A nanobody against a bacterial serine aminopeptidase S33 domain-containing protein

The target was a bacterial serine aminopeptidase S33 domain-containing protein, possibly a single domain of it. The site combined helices, strands and loops, with both hydrophobic and polar side chains.

Target sequence: MNMHKSPVFQNPESEGGSFLWPGKQDQKTAIMLLHGFTATTVEVRPMAKFLNDQGYTVAGPLLPGHGVSPEELIYTRYTDWISAVNNTYLELESKYEHVFVLGESMGGLCTLWLAAQYPKIAGVLVFAPALRIHNLWQTRLIWPFVHYKQKTNIDLSSPWQGYNVVPLRAAAQLHKFQQLIKRRLPDIQQPIIVFQGKLDKTIDPLSSVEVIQRISSEEKELVWLEDSSHCILLDKQMDIVKRLSIEFIQKLV

Starting nanobody: AVQLQASGGGFVQPGGSLRLSCAASGFTFSNYDMGWFRQAPGKEREFVSYIDSSGSSTYYEDSVKGRFTISRDNSKNTVYLQMNSLRAEDTATYYCAAVDLDGDDNDLTFDLYWGQGTQVTVSS

A model of the two together, with the target as the first chain:
């Protein structure tokens, strides 16, 4: 691919901002959906639409530094992501009897943080949690000298929206966030379902195994998806994902 | 296979000088940024100096700035670290690394290819 023709921001015309879609009248359950690193809410919107069609209120915040330009993301810290998800959760908790949190990749880490912080969360759904990424620690050594890494495996036909470059300072922040989450895993006790694609080359699939092994939840399940890669929520096994997700939610309300 | 061979370490008195070399093979050296890193016993590996693939941009950790000079000779596939005014706190194993920004399958990171270390000991 010619580097001069790759867009820095993929699918800029897609709607990837924050959203809140009310459920049916008198709905008592809300679901918060969290997108991954460099992405936008585009990747969680198909699942959000499905859940909203089932009558649930759904909310998806656009995380700090995302959906604008890579320069916005390079200046963020992982505590900015935590603060944003914390604020959205508390708004939903104040209005709904049951709040579920769902997240993909870095959004999965945000989901785990919220679960560790707020025992009242009714249950959590985690997709390809970005707990272990090969060589991510090395971003700490070079980010002052190399500010951006160009992505090399860009699928321009994908509906995914986000940055096609990686701000390495932000990647170093993701590494710090991973270390925080590893320390908080034993604090998690809610029912949890974790989905992991077998074809995922972005994260170490042992991420999902570590989550299941180290959380304190009595009700926990790991679902392996044979034909899915990293971005499960935009991949081809969504029929199975939707069915298992709605069954998980319905048994807990 | 990428190979990096660091050499030039040794014993030196405070205020002395050493020149480290790192010879590379198994890749197109002129396409890679190069770095020097060091690790004292019981400490984490830390950045010392960095040079881009062309040699036009160099960077130094604050404590070595003005004392150490990184350079490269792309015709000899070699990166150097000239270390002057050495201090006891410079005692460490020194490693060179090649930075492969395009070689990582996951797109979120990059690869560092590490050489073997060479020991620098600064003692009176």

All structures and outcomes described here came from model predictions, and none from an experiment. Residues were numbered sequentially along each chain, without an antibody scheme.

At the start, the nanobody's framework residues F37 and W114 rested against target L141, while its F47, Y50 and Y59 gathered around target F145. Its third binding loop, CDR3, reached along the site, from target H134 to N153. This design served as the current lead when the trials began.

1. The first trial made three changes in CDR3, D107->N, L108->Q and F110->T, and the variant ranked worse. In the current lead, D107 hydrogen-bonded to target K149, T152 and N153, L108 lay against target F37 and T202, and F110 sat among target Q138, T139, I142 and L168. The variant could not be placed reliably. Making two hydrophobic side chains polar may have been costly, though the loss of the aspartate's charge could also have mattered.

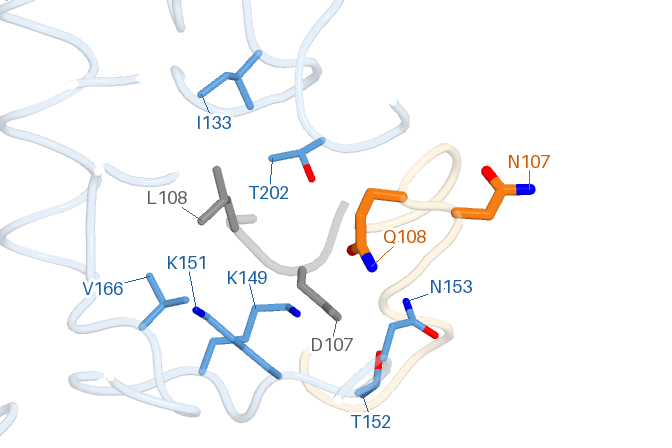
D107->N and L108->Q are overlaid on the earlier design's pose near target K149, T152, N153 and T202, with old side chains gray, new ones orange and target residues blue. Dashes in these pictures mark polar contacts in a single prediction; the text goes by what most predictions agree on, which may be fewer bonds.

2. With L108->V, T109->G and L112->I, all in CDR3, predicted affinity was about the same. Valine at 108 traded target F37 and T202 for I133, L136 and V166. Glycine at 109 kept the backbone hydrogen bond to target K149 but gave up threonine's bond to H134 and its contacts with N135 and L136. Isoleucine held target Q138 as leucine had, and the backbone of binder F110 gained a bond to target N135. Gains and losses may have cancelled, and the changes were not kept.

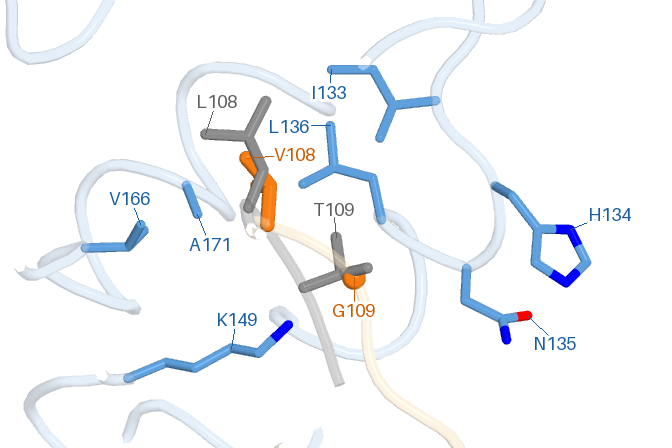
L108->V and T109->G are shown beside target I133, H134, N135, L136, K149 and V166.

3. Combining Y59->L in CDR2 with D107->S and F110->G in CDR3 was predicted to impair binding. The new contacts were uncertain, but the changes removed the Y59 ring from beside target F145 and the F110 ring from beside target I142 and L168. Lost hydrophobic packing was a plausible cause, and serine may also have been too short to reproduce aspartate's hydrogen bonds.

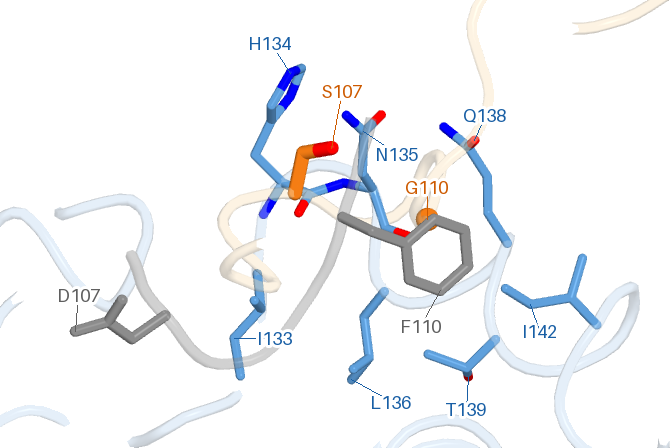
D107->S and F110->G are laid onto the earlier pose, with target N135, Q138, T139 and I142.

4. The CDR3 changes N106->Y, L108->Y and L112->D had a negative predicted effect. N106 had only grazed target I133, H134, K201 and T202, while L112 had leaned on target Q138. No dependable arrangement emerged for the variant. Two bulky tyrosines may have crowded the area near target T202, and aspartate offered little of leucine's nonpolar surface.

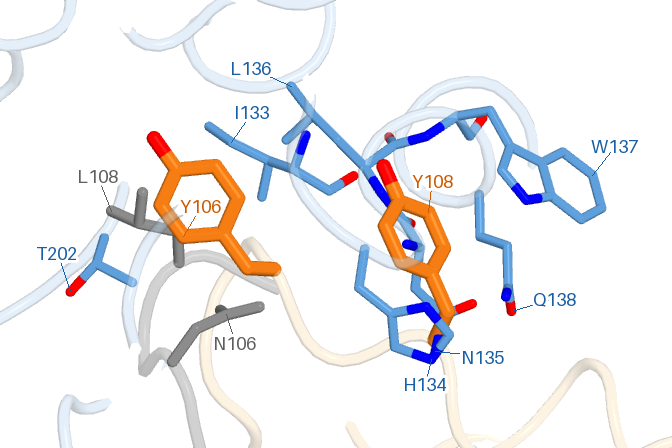
L108->Y and N106->Y appear on the earlier pose near target I133, H134, N135 and T202.

5. A variant carrying L108->D, D111->S and L112->I in CDR3 was predicted to bind more weakly. Its position on the target remained unresolved. A charge at 108 probably suited the neighbourhood of target F37 poorly, and serine may have failed to keep the hydrogen bond from D111 to target N135.

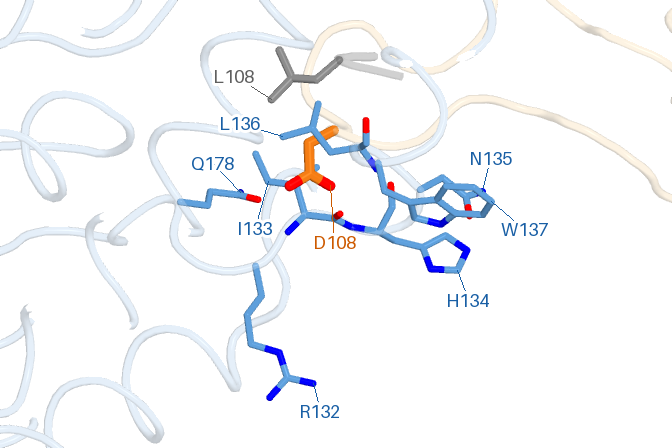
L108->D is superimposed on the earlier pose alongside target R132, I133, H134 and L136.

6. Next came Y50->F in CDR2 with D107->Q and T109->I in CDR3, and predicted affinity was lower. Phenylalanine retained the ring that had met target F145 and V146. However, isoleucine lacked the hydroxyl that T109 had offered to the backbone of target H134, and glutamine was longer than aspartate and uncharged. Disturbed hydrogen bonding was a reasonable inference, although the modelled complex was too uncertain to confirm it.

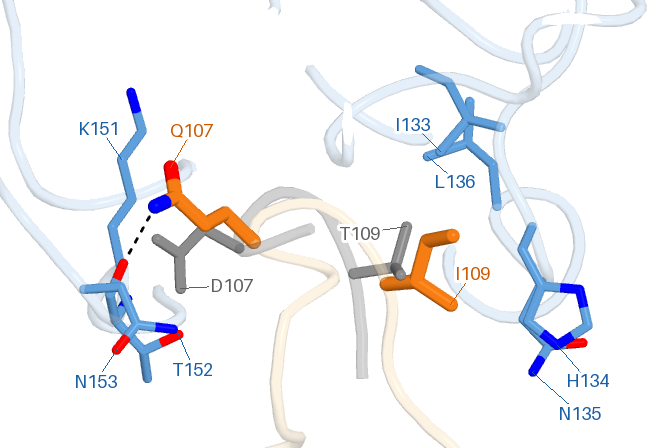
D107->Q and T109->I are drawn with target H134, N135, K151, T152 and N153.

7. Changing D102->T, T109->Y and F110->D in CDR3 gave a design that ranked worse. D102 had only brushed target T152, whereas the other two residues had been closely engaged. With no trustworthy placement, the explanation stayed tentative: tyrosine may have been too large beside target N135 and L136, and aspartate was a poor chemical match for target I142 and L168.

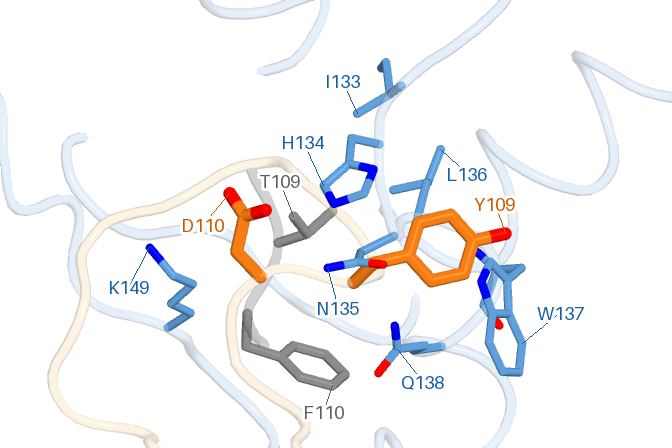
T109->Y and F110->D are set on the earlier pose among target H134, N135, L136, Q138 and K149.

8. The set D107->L, T109->D and D111->S, again in CDR3, was predicted to impair binding. Leucine's side chain could not make aspartate's hydrogen bonds to target T152 and N153. The other changes altered both T109's link to target H134 and D111's link to target N135. What contacts replaced them could not be established.

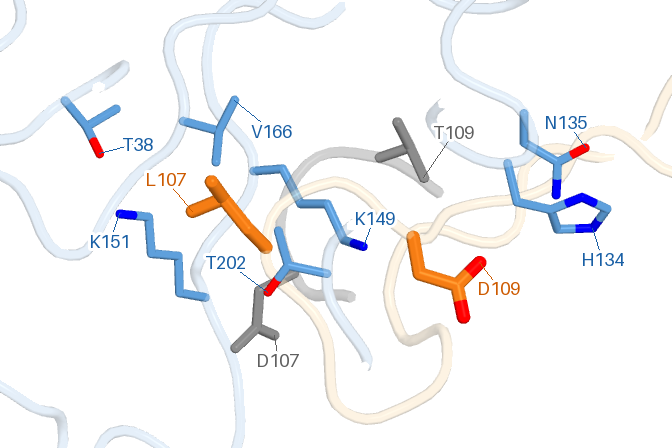
D107->L and T109->D are shown with target H134, N135, K149, K151 and T202.

9. With L101->P, T109->G and L112->I in CDR3, the nanobody was predicted to bind far more tightly. Proline kept only a faint version of leucine's contact with target V146. Glycine shed threonine's side-chain contacts but retained the backbone bond to target K149, and isoleucine reached target L141 as well as Q138. Elsewhere, binder D104 gained a salt bridge to target K149, and the backbones of binder D105 and N106 bonded to target T152 and K149, respectively. Binder D107 lost its bonds to target K149 and the N153 backbone, along with its contact with K151. Rigid proline and flexible glycine may together have let the loop settle differently. Trial 2 had shared two of these changes, which suggested a role for proline, but it had also altered 108, so no single change earned the credit. This variant became the current lead.

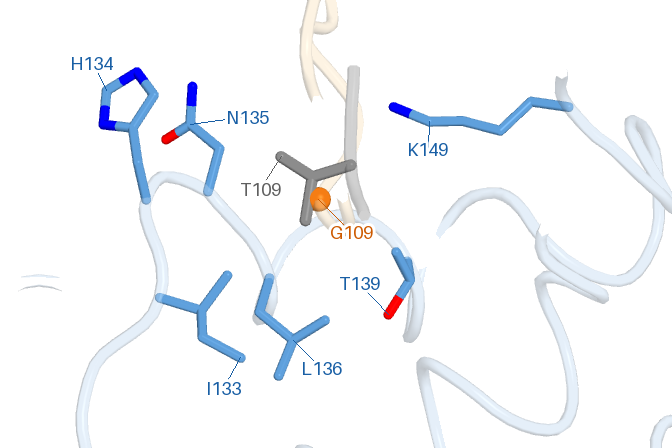
T109->G is shown next to target H134, N135, L136 and K149.

10. On that background, the CDR3 changes L108->I, F110->L and D111->M ranked far worse. In the current lead, L108 touched target I133 and T202, and F110 nestled against target I142, V146 and L168. Both the F110 backbone and D111 hydrogen-bonded to target N135. The variant's contacts were unclear, but hydrophobicity alone seemed insufficient: side-chain shape, the polar group at 111, or both probably mattered.

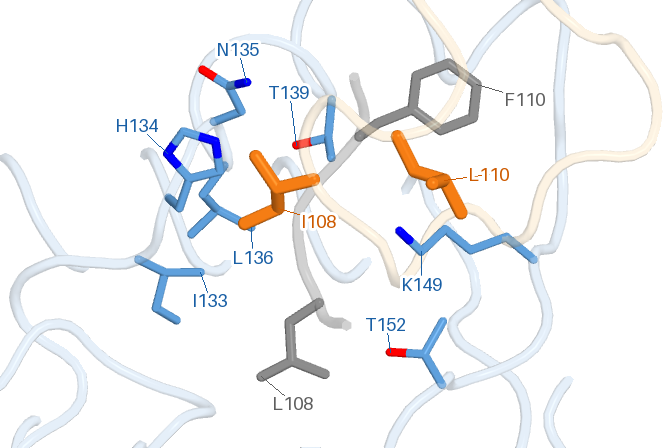
F110->L and L108->I are overlaid on the earlier pose near target I133, N135, L136 and K149.

11. After V99->I, G109->S and D111->Q in CDR3, predicted affinity was much lower. V99 had contacted target I142, the G109 backbone had bonded to target K149, and D111 to target N135. Every replacement was larger, so crowding or lost backbone freedom at 109 was possible, but the predicted geometry was too doubtful to tell.

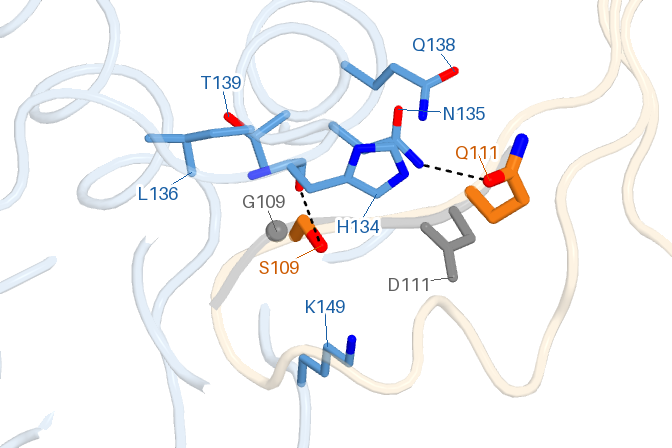
G109->S and D111->Q appear beside target N135, L136, Q138 and K149.

12. The predicted effect of Y50->F in CDR2 with F110->R and D111->I in CDR3 was strongly negative. Y50, which had rested on target I142 and F145, lost only its hydroxyl. The likelier problems were arginine's charge near target I142, V146 and L168, and an isoleucine side chain unable to hydrogen-bond to target N135. No reliable complex was available to check either idea.

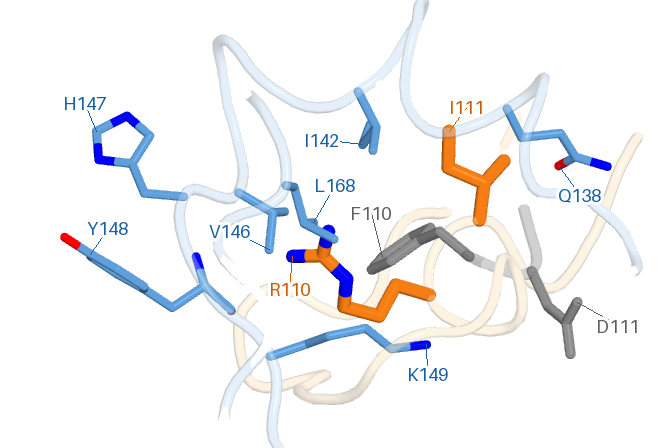
F110->R and D111->I are placed on the earlier pose with target I142, V146, K149 and L168.

13. A design with Y59->W in CDR2 and D107->R and G109->P in CDR3 was predicted to bind far more weakly. Y59 had met target F145, and D107 had bonded to target T152 and T202. Arginine reversed the charge at 107 in a region containing target lysines, while proline removed the backbone NH and flexibility at 109, where glycine had bonded to target K149. Either could have hurt, as could the larger ring at 59, and the variant's placement was uncertain.

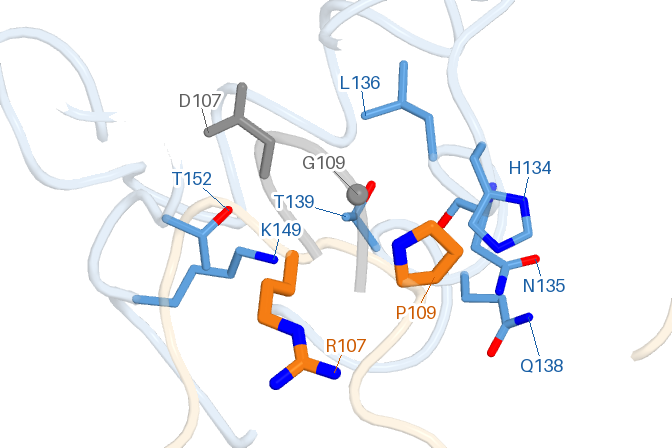
G109->P and D107->R are laid over the earlier pose near target N135, L136, K149 and T152.

14. The combination of S53->R in CDR2 with D104->T and L108->V in CDR3 was predicted to improve binding. Position 53 had no consistent target contact before or after. Threonine at 104 gave up the salt bridge to target K149 and only skimmed T152. Valine at 108 stayed against target I133 and exchanged T202 for target F37. Binder D107 regained its bonds to target K149 and the N153 backbone, and binder F110 picked up contact with K149, although binder I112 lost target L141. The smaller valine may have helped its neighbour D107 settle, but the three changes were not separated. All were kept.

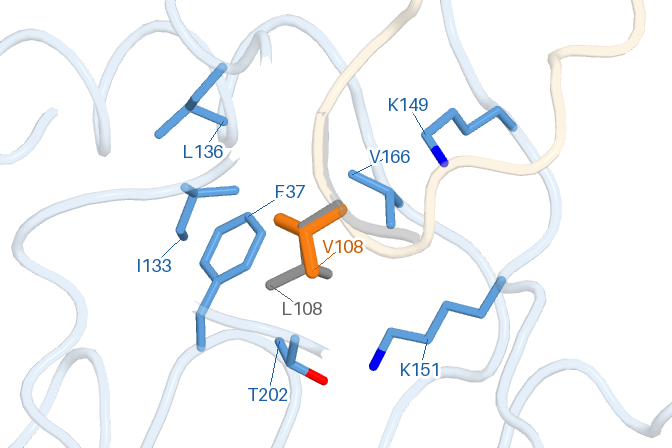
L108->V is shown among target F37, I133, L136, V166 and T202.

The design from trial 14 was the best overall and ranked far better than the start, with a confidently predicted interface. It carried S53->R, L101->P, D104->T, L108->V, T109->G and L112->I.

Final nanobody: AVQLQASGGGFVQPGGSLRLSCAASGFTFSNYDMGWFRQAPGKEREFVSYIDRSGSSTYYEDSVKGRFTISRDNSKNTVYLQMNSLRAEDTATYYCAAVDPDGTDNDVGFDIYWGQGTQVTVSS

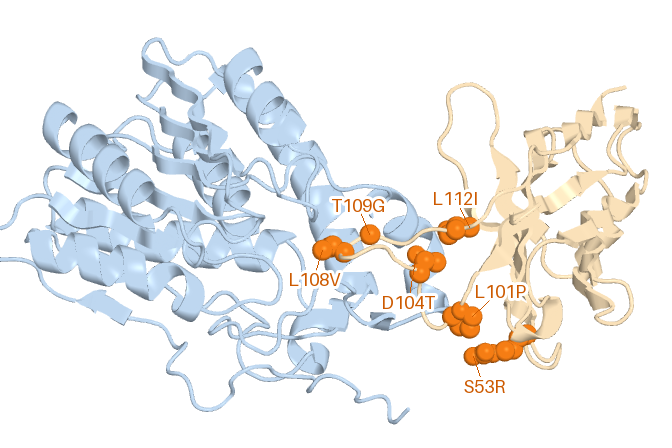
The whole final complex is shown with the target pale blue, the binder pale orange and the side chains that differ from the start as orange spheres.

The predictions favored a binder that covered the target's hydrophobic patch and hydrogen-bonded along the neighbouring loops and strand. Aromatic residues supplied much of the cover, with binder F37 and W114 at target L141, and binder F47, Y50 and Y59 at target F145. In CDR3, the best design placed the F110 ring against target I142, V146 and L168, a compact hydrophobic V108 against target F37 and I133, and the branched V99 and I112 against target I142.

On the polar side, the favored design kept short hydrogen-bonding side chains: N106 for target H134, D107 for target T152, N153 and T202, and D111 for target N135. Glycine at 109 bonded to target K149 through its backbone, and arrived with P101 and I112 in the largest predicted gain. The salt bridge from 104 appeared dispensable.

The predictions disfavored every variant that replaced D107, F110 or D111, put a polar, charged or aromatic residue at 108, or changed 109 to anything tried other than glycine. Because the changes always came in groups, these were patterns across combinations, and the cost of any one change remained an inference.